The target was a MucBP domain-containing protein from Streptococcus suis, possibly represented here by only one domain. The site, a surface of strands and loops, was contacted by an antibody Fv.

Target sequence: AHAPENGVVKEGEQTITYEYKEKVETPVVKTGSVVARYVIEGTEDEIADDKSVKPTDTPVDEPYGDTPPATITKDGKTYELVRTRTNEGDAPSNGTVVEGEQTITYEYKEKVETPV

Starting Fv: VH: DVQLQESGPSLVKPSQTLSLTCSVTGDSIKIGFLSWIRKFPGNRLEYMGYVTNDGDTLYNPSLKSRISITRDTSKNQYYLDLNSVTTEDTATYYCANFPLGYWGQGTLVTVSA VL: DIVLTQSPATLSVTPGNSVSLSCRASQSVNKYLHWYQQKSHESPRLLIKAASTLESGIPSRFSGSGSGTDFTLSINSVETEDFGMYFCQQSLNALFTFGGGTKLEIK

Backbone model:
């Protein structure tokens, strides 16, 4: 044993105080994100990939704004912007970030080339 | 605390370019993007457009061929250029942030021969 | 574009009386309709955001209501400092639009 290590290391020189000041927990900064999506009017059928307008972990109350394309081409068809959708849960194209994910939904309609 | 201030000429001749500067002081991180708005004689407000933090722009379609909104982030300055002005462009020009809670004091620009 | 139509164009009122100002949108803007006051020689001042939320520092005699296409700004017991122009503005679409304004003047 180094049993009789009479050279016991003295801890008394280092005063270890277990009385920490209260841990200062950084307040959890509430965060959100903003995503834009592009659908056919009156449907949930997407015609383009979602766009990140404000990324995950954006602080609440940060302003955001987004400009949708006037037209989108998919599968040889041209779609024209109709409106920013106002269903329950839809976000406006301009606002401030709130907690959680906010989704802007832009509605498009196919450009009609009939009658030809 | 954000403060915005427009500057530029108060008189511009027809066919010239109107050029204005918006200087931002204070907490510039809260400017998410910067808008230009003008008020005509007779109290009609027109939203002219904006530029985002990423440099994307939106322009009022009625102005699209004549307007340019740009920025210099190193100077915290934003710029409006409106080409080929006519007397119908006489207005008070404002810069403002979104959600349009902070407005500059406005600058009257008269377009006259 | 979303067109905002304000009525009346001019509203004359004796201080102490209450008034209501109307803003009608050409299509739904949900609650994303805001009200501004502009006094002579001043910049616009935000009064009400999101149809009904009173901006900090704005007197409680101001209130907003409505959603979708029909919106109202109410001023309970108008005070002399309230005279001026009032504008509505929508932020649903990327291109903001303003109403034509209502002039509130002393009767």
């Amino acid at each position: 044993a180094h049993a009789p290590e009479n050279g016991v290391v003295k801890e008394g020189e280092q005063t270890i105080t277990y009385e920490y000041k209260e841990k200062v927990e950084t307040p959890v900064v509430k965060t959100g994100s903003v995503v834009a999506r592009y659908v056919i009017e009156g449907t949930e059928d997407e015609i383009a990939d979602d766009k990140s307008v404000k990324p995950t972990d954006t602080p609440v109350d940060e302003p955001y704004g987004d400009t949708p394309p006037a037209t989108i081409t998919k599968d040889g068809k041209t779609y024209e912007l109709v409106r920013t959708r106002t269903n329950e849960g839809d976000a406006p194209s301009n606002g401030t970030v709130v907690e959680g994910e906010q989704t802007i939904t832009y509605e498009y309609k196919e450009k009609v080339e009939t009658p030809v | 605390d954000v403060q915005l201030q427009e500057s530029g000429p108060s008189l511009v001749k027809p066919s010239q370019t109107l050029s204005l500067t918006c200087s931002v002081t204070g907490d510039s991180i809260k400017i998410g993007f910067l808008s230009w708005i003008r008020k005509f004689p007779g109290n009609r407000l027109e939203y002219m457009g904006y530029v985002t933090n990423d440099g994307d722009t939106l322009y009022n379609p009625s102005l699209k061929s004549r307007i340019s909104i740009t920025r210099d982030t190193s100077k915290n300055q934003y710029y409006l250029d409106l080409n080929s002005v006519t007397t119908e462009d006489t207005a008070t020009y404002y810069c403002a942030n979104f959600p349009l809670g902070y407005w500059g004091q406005g600058t009257l620009v008269t377009v006259s021969a | 574009d979303i067109v905002l139509t304000q009525s009346p164009a001019t509203l004359s009122v004796t201080p102490g009386n209450s008034v209501s100002l109307s803003c009608r949108a050409s299509q739904s803007v949900n609650k994303y309709l805001h009200w501004y006051q502009q006094k002579s020689h001043e910049s616009p001042r935000l009064l009400i955001k999101a149809a009904s939320t009173l901006e900090s520092g704005i007197p409680s005699r101001f209130s907003g209501s409505g959603s979708g296409t029909d919106f109202t700004l109410s001023i309970n017991s108008v005070e002399t400092e309230d005279f001026g122009m009032y504008f509505c503005q929508q932020s649903l679409n990327a291109l903001f639009t303003f109403g034509g304004g209502t002039k509130l003047e002393i009767k």

All structures and effects on binding came from computation, not experiment. Numbering is sequential along each chain, and residues not assigned to the heavy or light chain belong to the target.

Initially, the heavy chain contacted target Y64, G65, T67, N94 and G95, while the light chain covered T84, T86 and P92 to N94.

## Variant 1

Light-chain L92->Y replaced a CDR-L3 leucine that lay against target T84, T86 and P92 and hydrogen-bonded to S93 through its backbone. The predicted result was, in short, far worse. No reliable binding mode emerged, possibly because the larger, rigid ring did not fit the leucine's space.

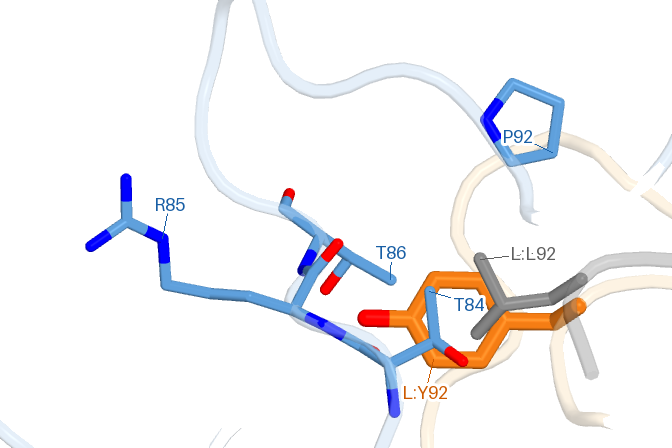
Light-chain L92->Y is overlaid on the earlier pose, with the old side chain gray, the new one orange, and target T84, R85, T86 and P92 blue. Here and below, any dashes link polar atoms that lie close in one sampled model; the text counts only contacts that most of the models share.

## Variant 2

Heavy-chain Y50->W was combined with light-chain S28->H/N30->R. The CDR-H2 tyrosine had hydrogen-bonded to target T67; in CDR-L1, the serine grazed T86 and the asparagine bonded to its backbone. Predicted target engagement fell below that of the starting design. The pose was uncertain, and no single substitution could be blamed.

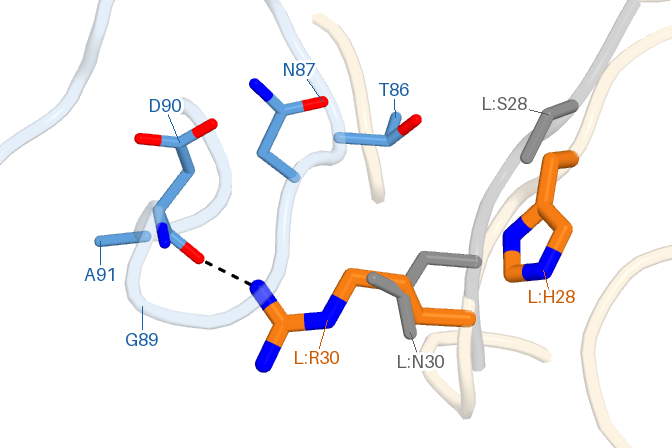
Light-chain S28->H/N30->R is shown beside target T86, N87 and D90.

## Variant 3

Heavy-chain L58->M and light-chain N30->D/Y32->P altered residues touching target T67, T86 and P92, respectively. Modelled binding regressed from the starting design, and the Fv could not be placed reliably. Proline may have removed aromatic packing or distorted CDR-L1, but its effect was not isolated.

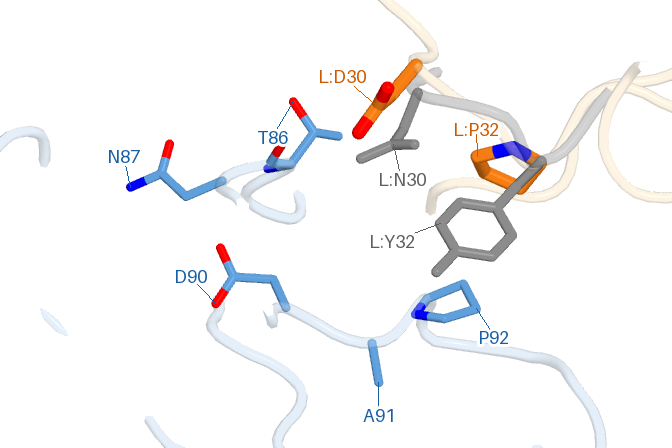
Light-chain N30->D/Y32->P is overlaid on the earlier pose near target T86, D90 and P92.

## Variant 4

Heavy-chain D56->W replaced a CDR-H2 aspartate that only brushed target K51. The binder's predicted hold was weaker than at the start. No dependable pose was available to explain this, although a bulky indole may suit this polar edge poorly.

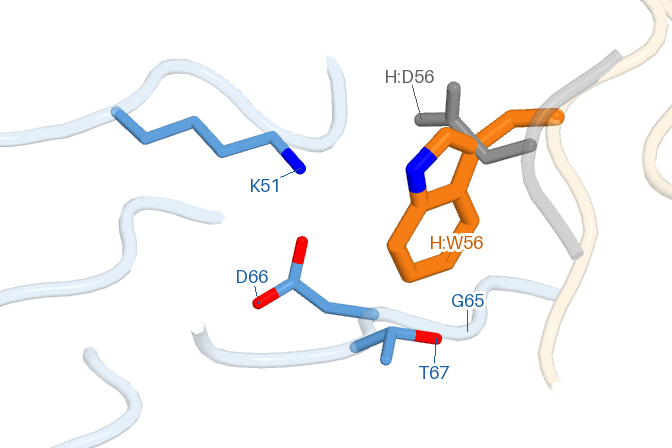
Heavy-chain D56->W is overlaid on the earlier pose near target K51, G65, D66 and T67.

## Variant 5

Heavy-chain T57->Y/F98->G accompanied light-chain S91->G. The threonine had no persistent target contact, the CDR-H3 phenylalanine rested on N94 and G95, and the serine skimmed P92 to N94. Once these substitutions were made, the modelled interaction was undermined and its geometry became uncertain. The glycines may have cost packing and loosened both CDR3 loops.

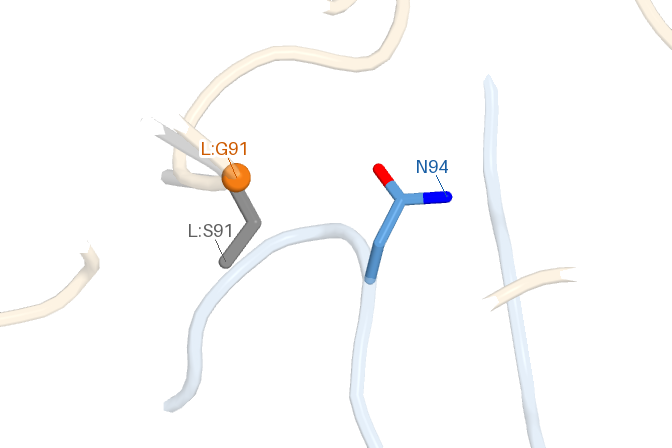
Light-chain S91->G is shown beside target N94.

## Variant 6

Light-chain A94->H replaced a CDR-L3 alanine whose backbone hydrogen-bonded to target S93. In a word, the prediction was better. The histidine lay against target T67 and P68, suggesting that its ring reached surface that a methyl group could not.

Elsewhere, heavy-chain F33 met target P63, heavy-chain Y50 bonded to target N94, and heavy-chain D54 formed a salt bridge with target K54, while light-chain L92 lost a bond to target S93. This variant became the best design so far.

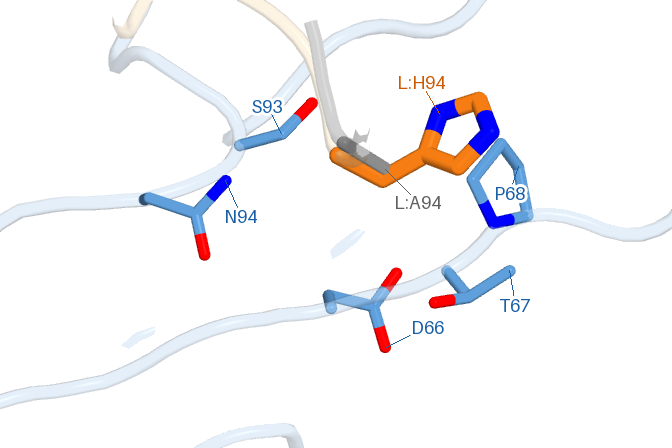
Light-chain A94->H is shown with target T67, P68 and S93.

## Variant 7

Heavy-chain Y50->N/F98->L and light-chain N30->G replaced, respectively, a hydrogen-bond partner of target N94, a ring against N94 and G95, and a partner of the T86 backbone. Computed engagement was reduced relative to the best design so far.

The pose shifted, and all three smaller residues made marginal contact at most. New packing arose at target P63, T67 and G95, but the K54 salt bridge disappeared. The gains apparently did not offset the losses.

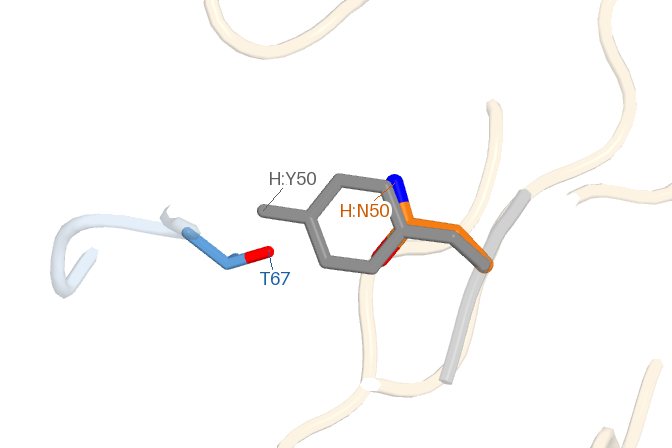
Heavy-chain Y50->N is shown near target T67, with the earlier binder overlaid on the new pose.

## Variant 8

Heavy-chain Y50->R alone replaced the tyrosine bonded to target N94. Predicted binding showed a large improvement on the best design so far, and the substitution was carried forward.

The arginine hydrogen-bonded to target T67. Heavy-chain L58 regained its packing there, and light-chain L92 and N93 recovered bonds to target S93 and T84, respectively. A long, positive hydrogen-bond donor plausibly suited this polar patch beside the target's acidic D66.

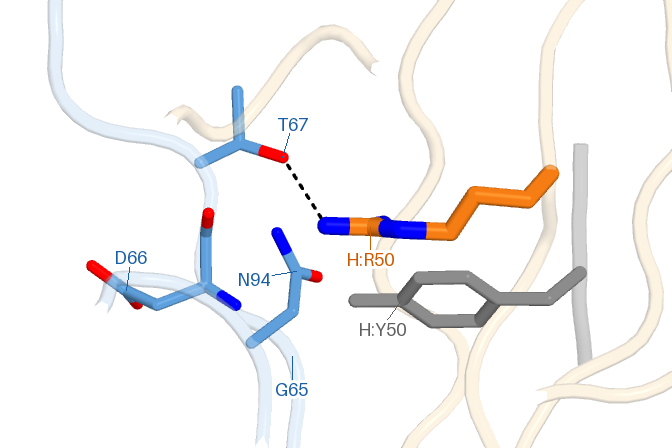
Heavy-chain Y50->R is shown with target G65, D66, T67 and N94.

## Variant 9

Heavy-chain P99->F was combined with light-chain N93->D/H94->A. The CDR-H3 proline had touched target P63 and T96, the asparagine had bonded to T84 and N94, and the histidine had rested on P68. The binder's predicted hold was stronger, making this the best design so far.

The phenylalanine covered target N94 and G95, the aspartate kept the asparagine's bonds, and the restored alanine made only glancing contacts. Light-chain S91 gained a backbone bond to target N94. Aromatic packing may have outweighed the loss of histidine, but the contributions were not separated.

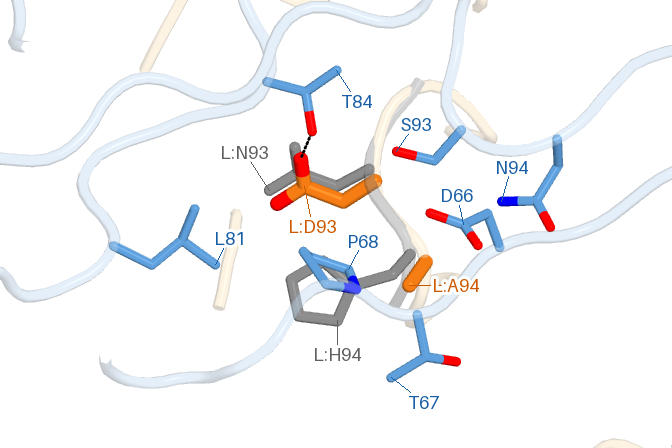
Light-chain N93->D/H94->A is shown with target P68, T84, S93 and N94.

## Variant 10

Light-chain S28->G removed a serine that now hydrogen-bonded to target T86. With this substitution, the modelled interaction was essentially preserved, and variant 9 was retained. Glycine only grazed T86, suggesting that the bond contributed little.

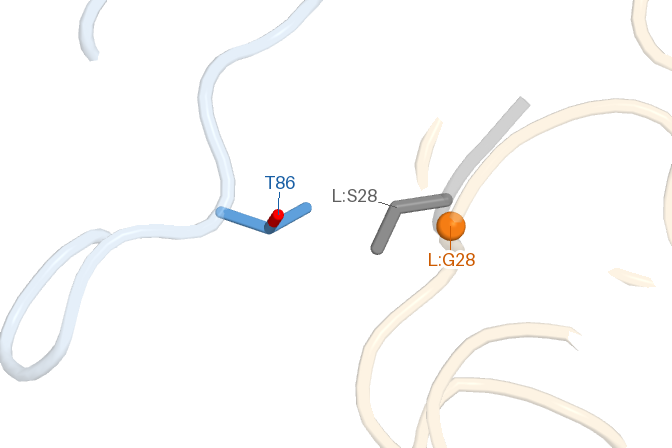
Light-chain S28->G is shown beside target T86.

## Variant 11

Light-chain D93->Q replaced the aspartate bonded to target T84 and, through its backbone, to N94. The predicted effect was roughly neutral, and the substitution was not kept.

Glutamine retained only the backbone bond. Light-chain A94 gained a backbone bond to target N94, while some contact with G95 and T86 was lost. A negative charge therefore seemed dispensable here.

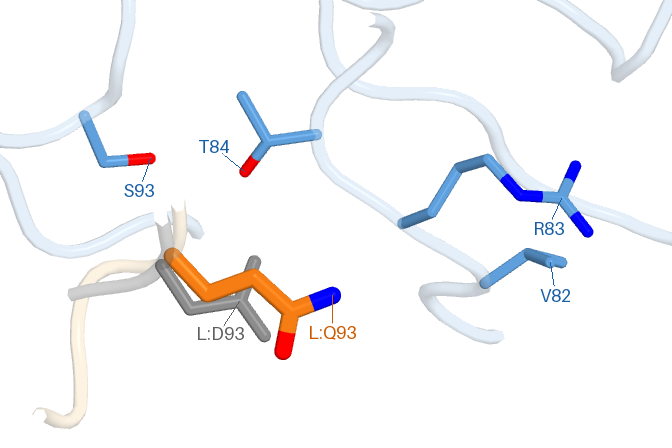
Light-chain D93->Q is shown with target V82, R83, T84 and S93.

## Variant 12

Heavy-chain R50->D reversed the charge of a residue that now only lightly touched target G65, D66, T67 and N94. Predicted engagement was sharply reduced relative to the best design so far, with no trustworthy pose. Repulsion from target D66 would fit both this loss and the earlier gain with arginine.

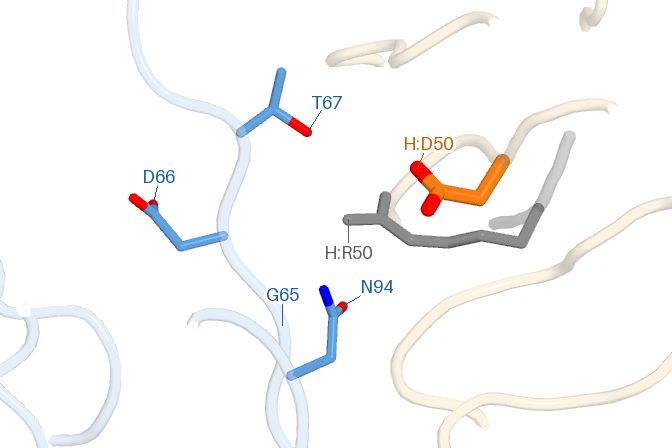
Heavy-chain R50->D is shown with target G65, D66, T67 and N94.

## Variant 13

Heavy-chain T52->N replaced a CDR-H2 threonine in faint contact with target G65. Computed binding showed essentially no change, and variant 9 was retained.

The asparagine bonded to the G65 backbone, and heavy-chain R50 engaged target G65 and N94. However, the K54 salt bridge was lost, as was the packing of heavy-chain F99 against target G95, so the changes may have cancelled.

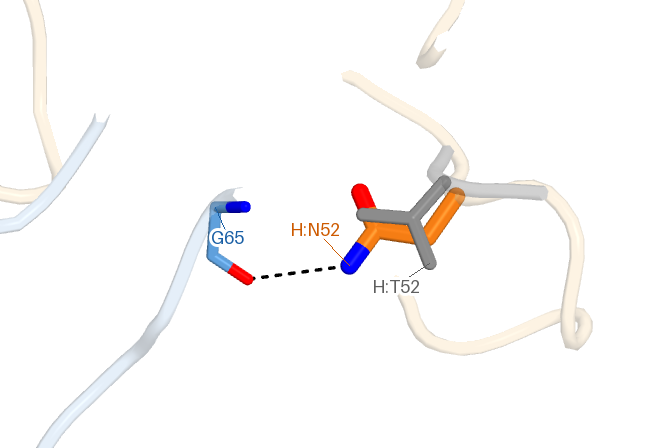
Heavy-chain T52->N is shown beside target G65.

## Variant 14

Heavy-chain I29->V accompanied light-chain L92->K/D93->P. The CDR-H1 isoleucine had no lasting target contact, whereas the CDR-L3 pair engaged T84, T86 and P92 to N94. Once these substitutions were made, the predicted interaction was severely undermined, leaving no reliable pose.

Lysine put a charge at a packing position, and proline removed a backbone hydrogen-bond donor. Either could have disrupted CDR-L3, but neither was tested alone.

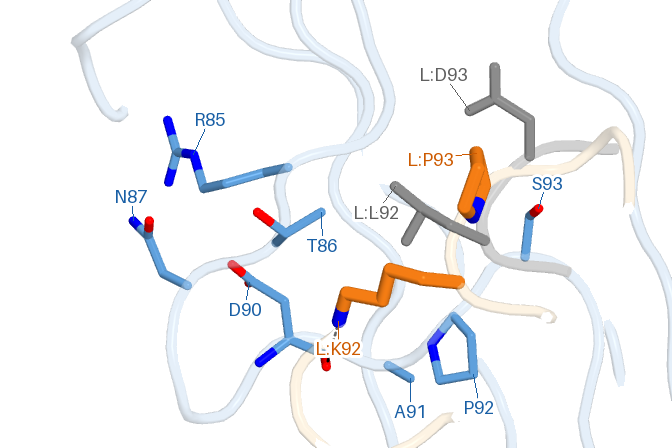
Light-chain L92->K/D93->P is shown with target T86, P92 and S93.

## Variant 15

Heavy-chain F98->M replaced the ring that now rested on target P63 and T96. In a word, the prediction was worse. Methionine made no sustained contact, and light-chain S91 lost its bond to target N94. New contacts from heavy-chain F33 and light-chain A94 apparently could not make up for the missing flat, rigid surface.

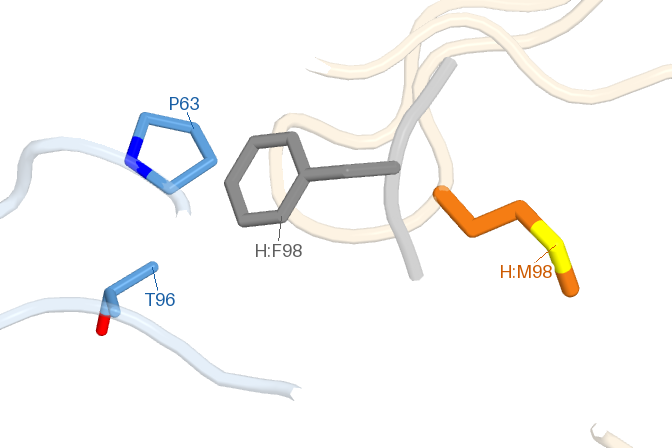
Heavy-chain F98->M is shown with target P63 and T96.

## Variant 16

Light-chain S28->R replaced the serine hydrogen-bonded to target T86. The binder's expected hold was about the same, and the substitution was not kept. Arginine lay against T86, and light-chain N30 regained its bond to that residue's backbone. As with glycine, the result suggested a tolerant position.

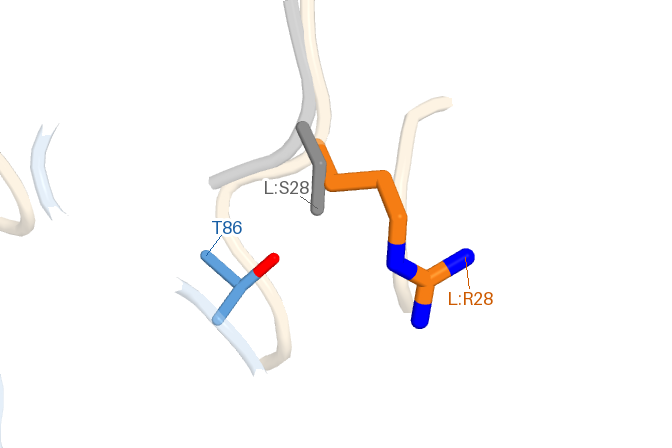
Light-chain S28->R is shown beside target T86.

## Final design and target preferences

Variant 9 was the best overall, with a confidently modelled interface and far better predicted binding than the start. Its net substitutions were heavy-chain Y50->R/P99->F and light-chain N93->D.

Final Fv: VH: DVQLQESGPSLVKPSQTLSLTCSVTGDSIKIGFLSWIRKFPGNRLEYMGRVTNDGDTLYNPSLKSRISITRDTSKNQYYLDLNSVTTEDTATYYCANFFLGYWGQGTLVTVSA VL: DIVLTQSPATLSVTPGNSVSLSCRASQSVNKYLHWYQQKSHESPRLLIKAASTLESGIPSRFSGSGSGTDFTLSINSVETEDFGMYFCQQSLDALFTFGGGTKLEIK

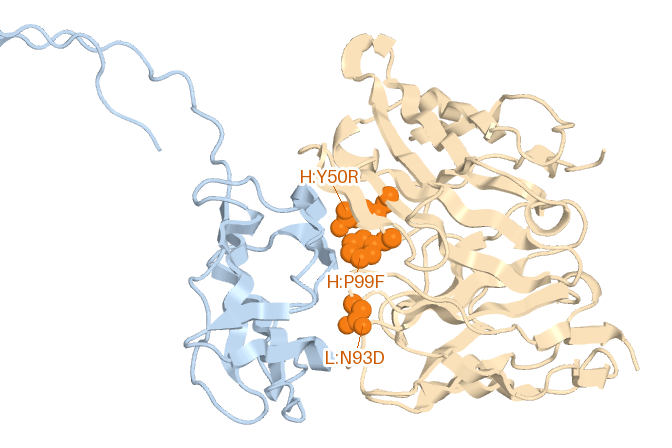
The final complex shows the target in pale blue and the binder in pale orange, with side chains that differ from the start as orange spheres.

In the light chain, the predictions favored leucine at position 92 against target T84, T86 and P92, with the CDR-L3 backbone hydrogen-bonded to S93 and N94. Light-chain Y32 and F96 added aromatic packing, while light-chain position 28 tolerated glycine or arginine, and position 93 glutamine.

In the heavy chain, they favored arginine at position 50 near target D66, and phenylalanine at position 98 over P63 and T96. Heavy-chain F99, over target N94 and G95, was supported only as part of a combination. Packing by heavy-chain F33 and L58 and the salt bridge from heavy-chain D54 to target K54 rounded out the interface.

The predictions disfavored tyrosine at light-chain position 92 and, in the heavy chain, aspartate at 50, tryptophan at 56 and loss of the ring at 98. Combinations that put proline at light-chain position 32 or 93 also fared poorly.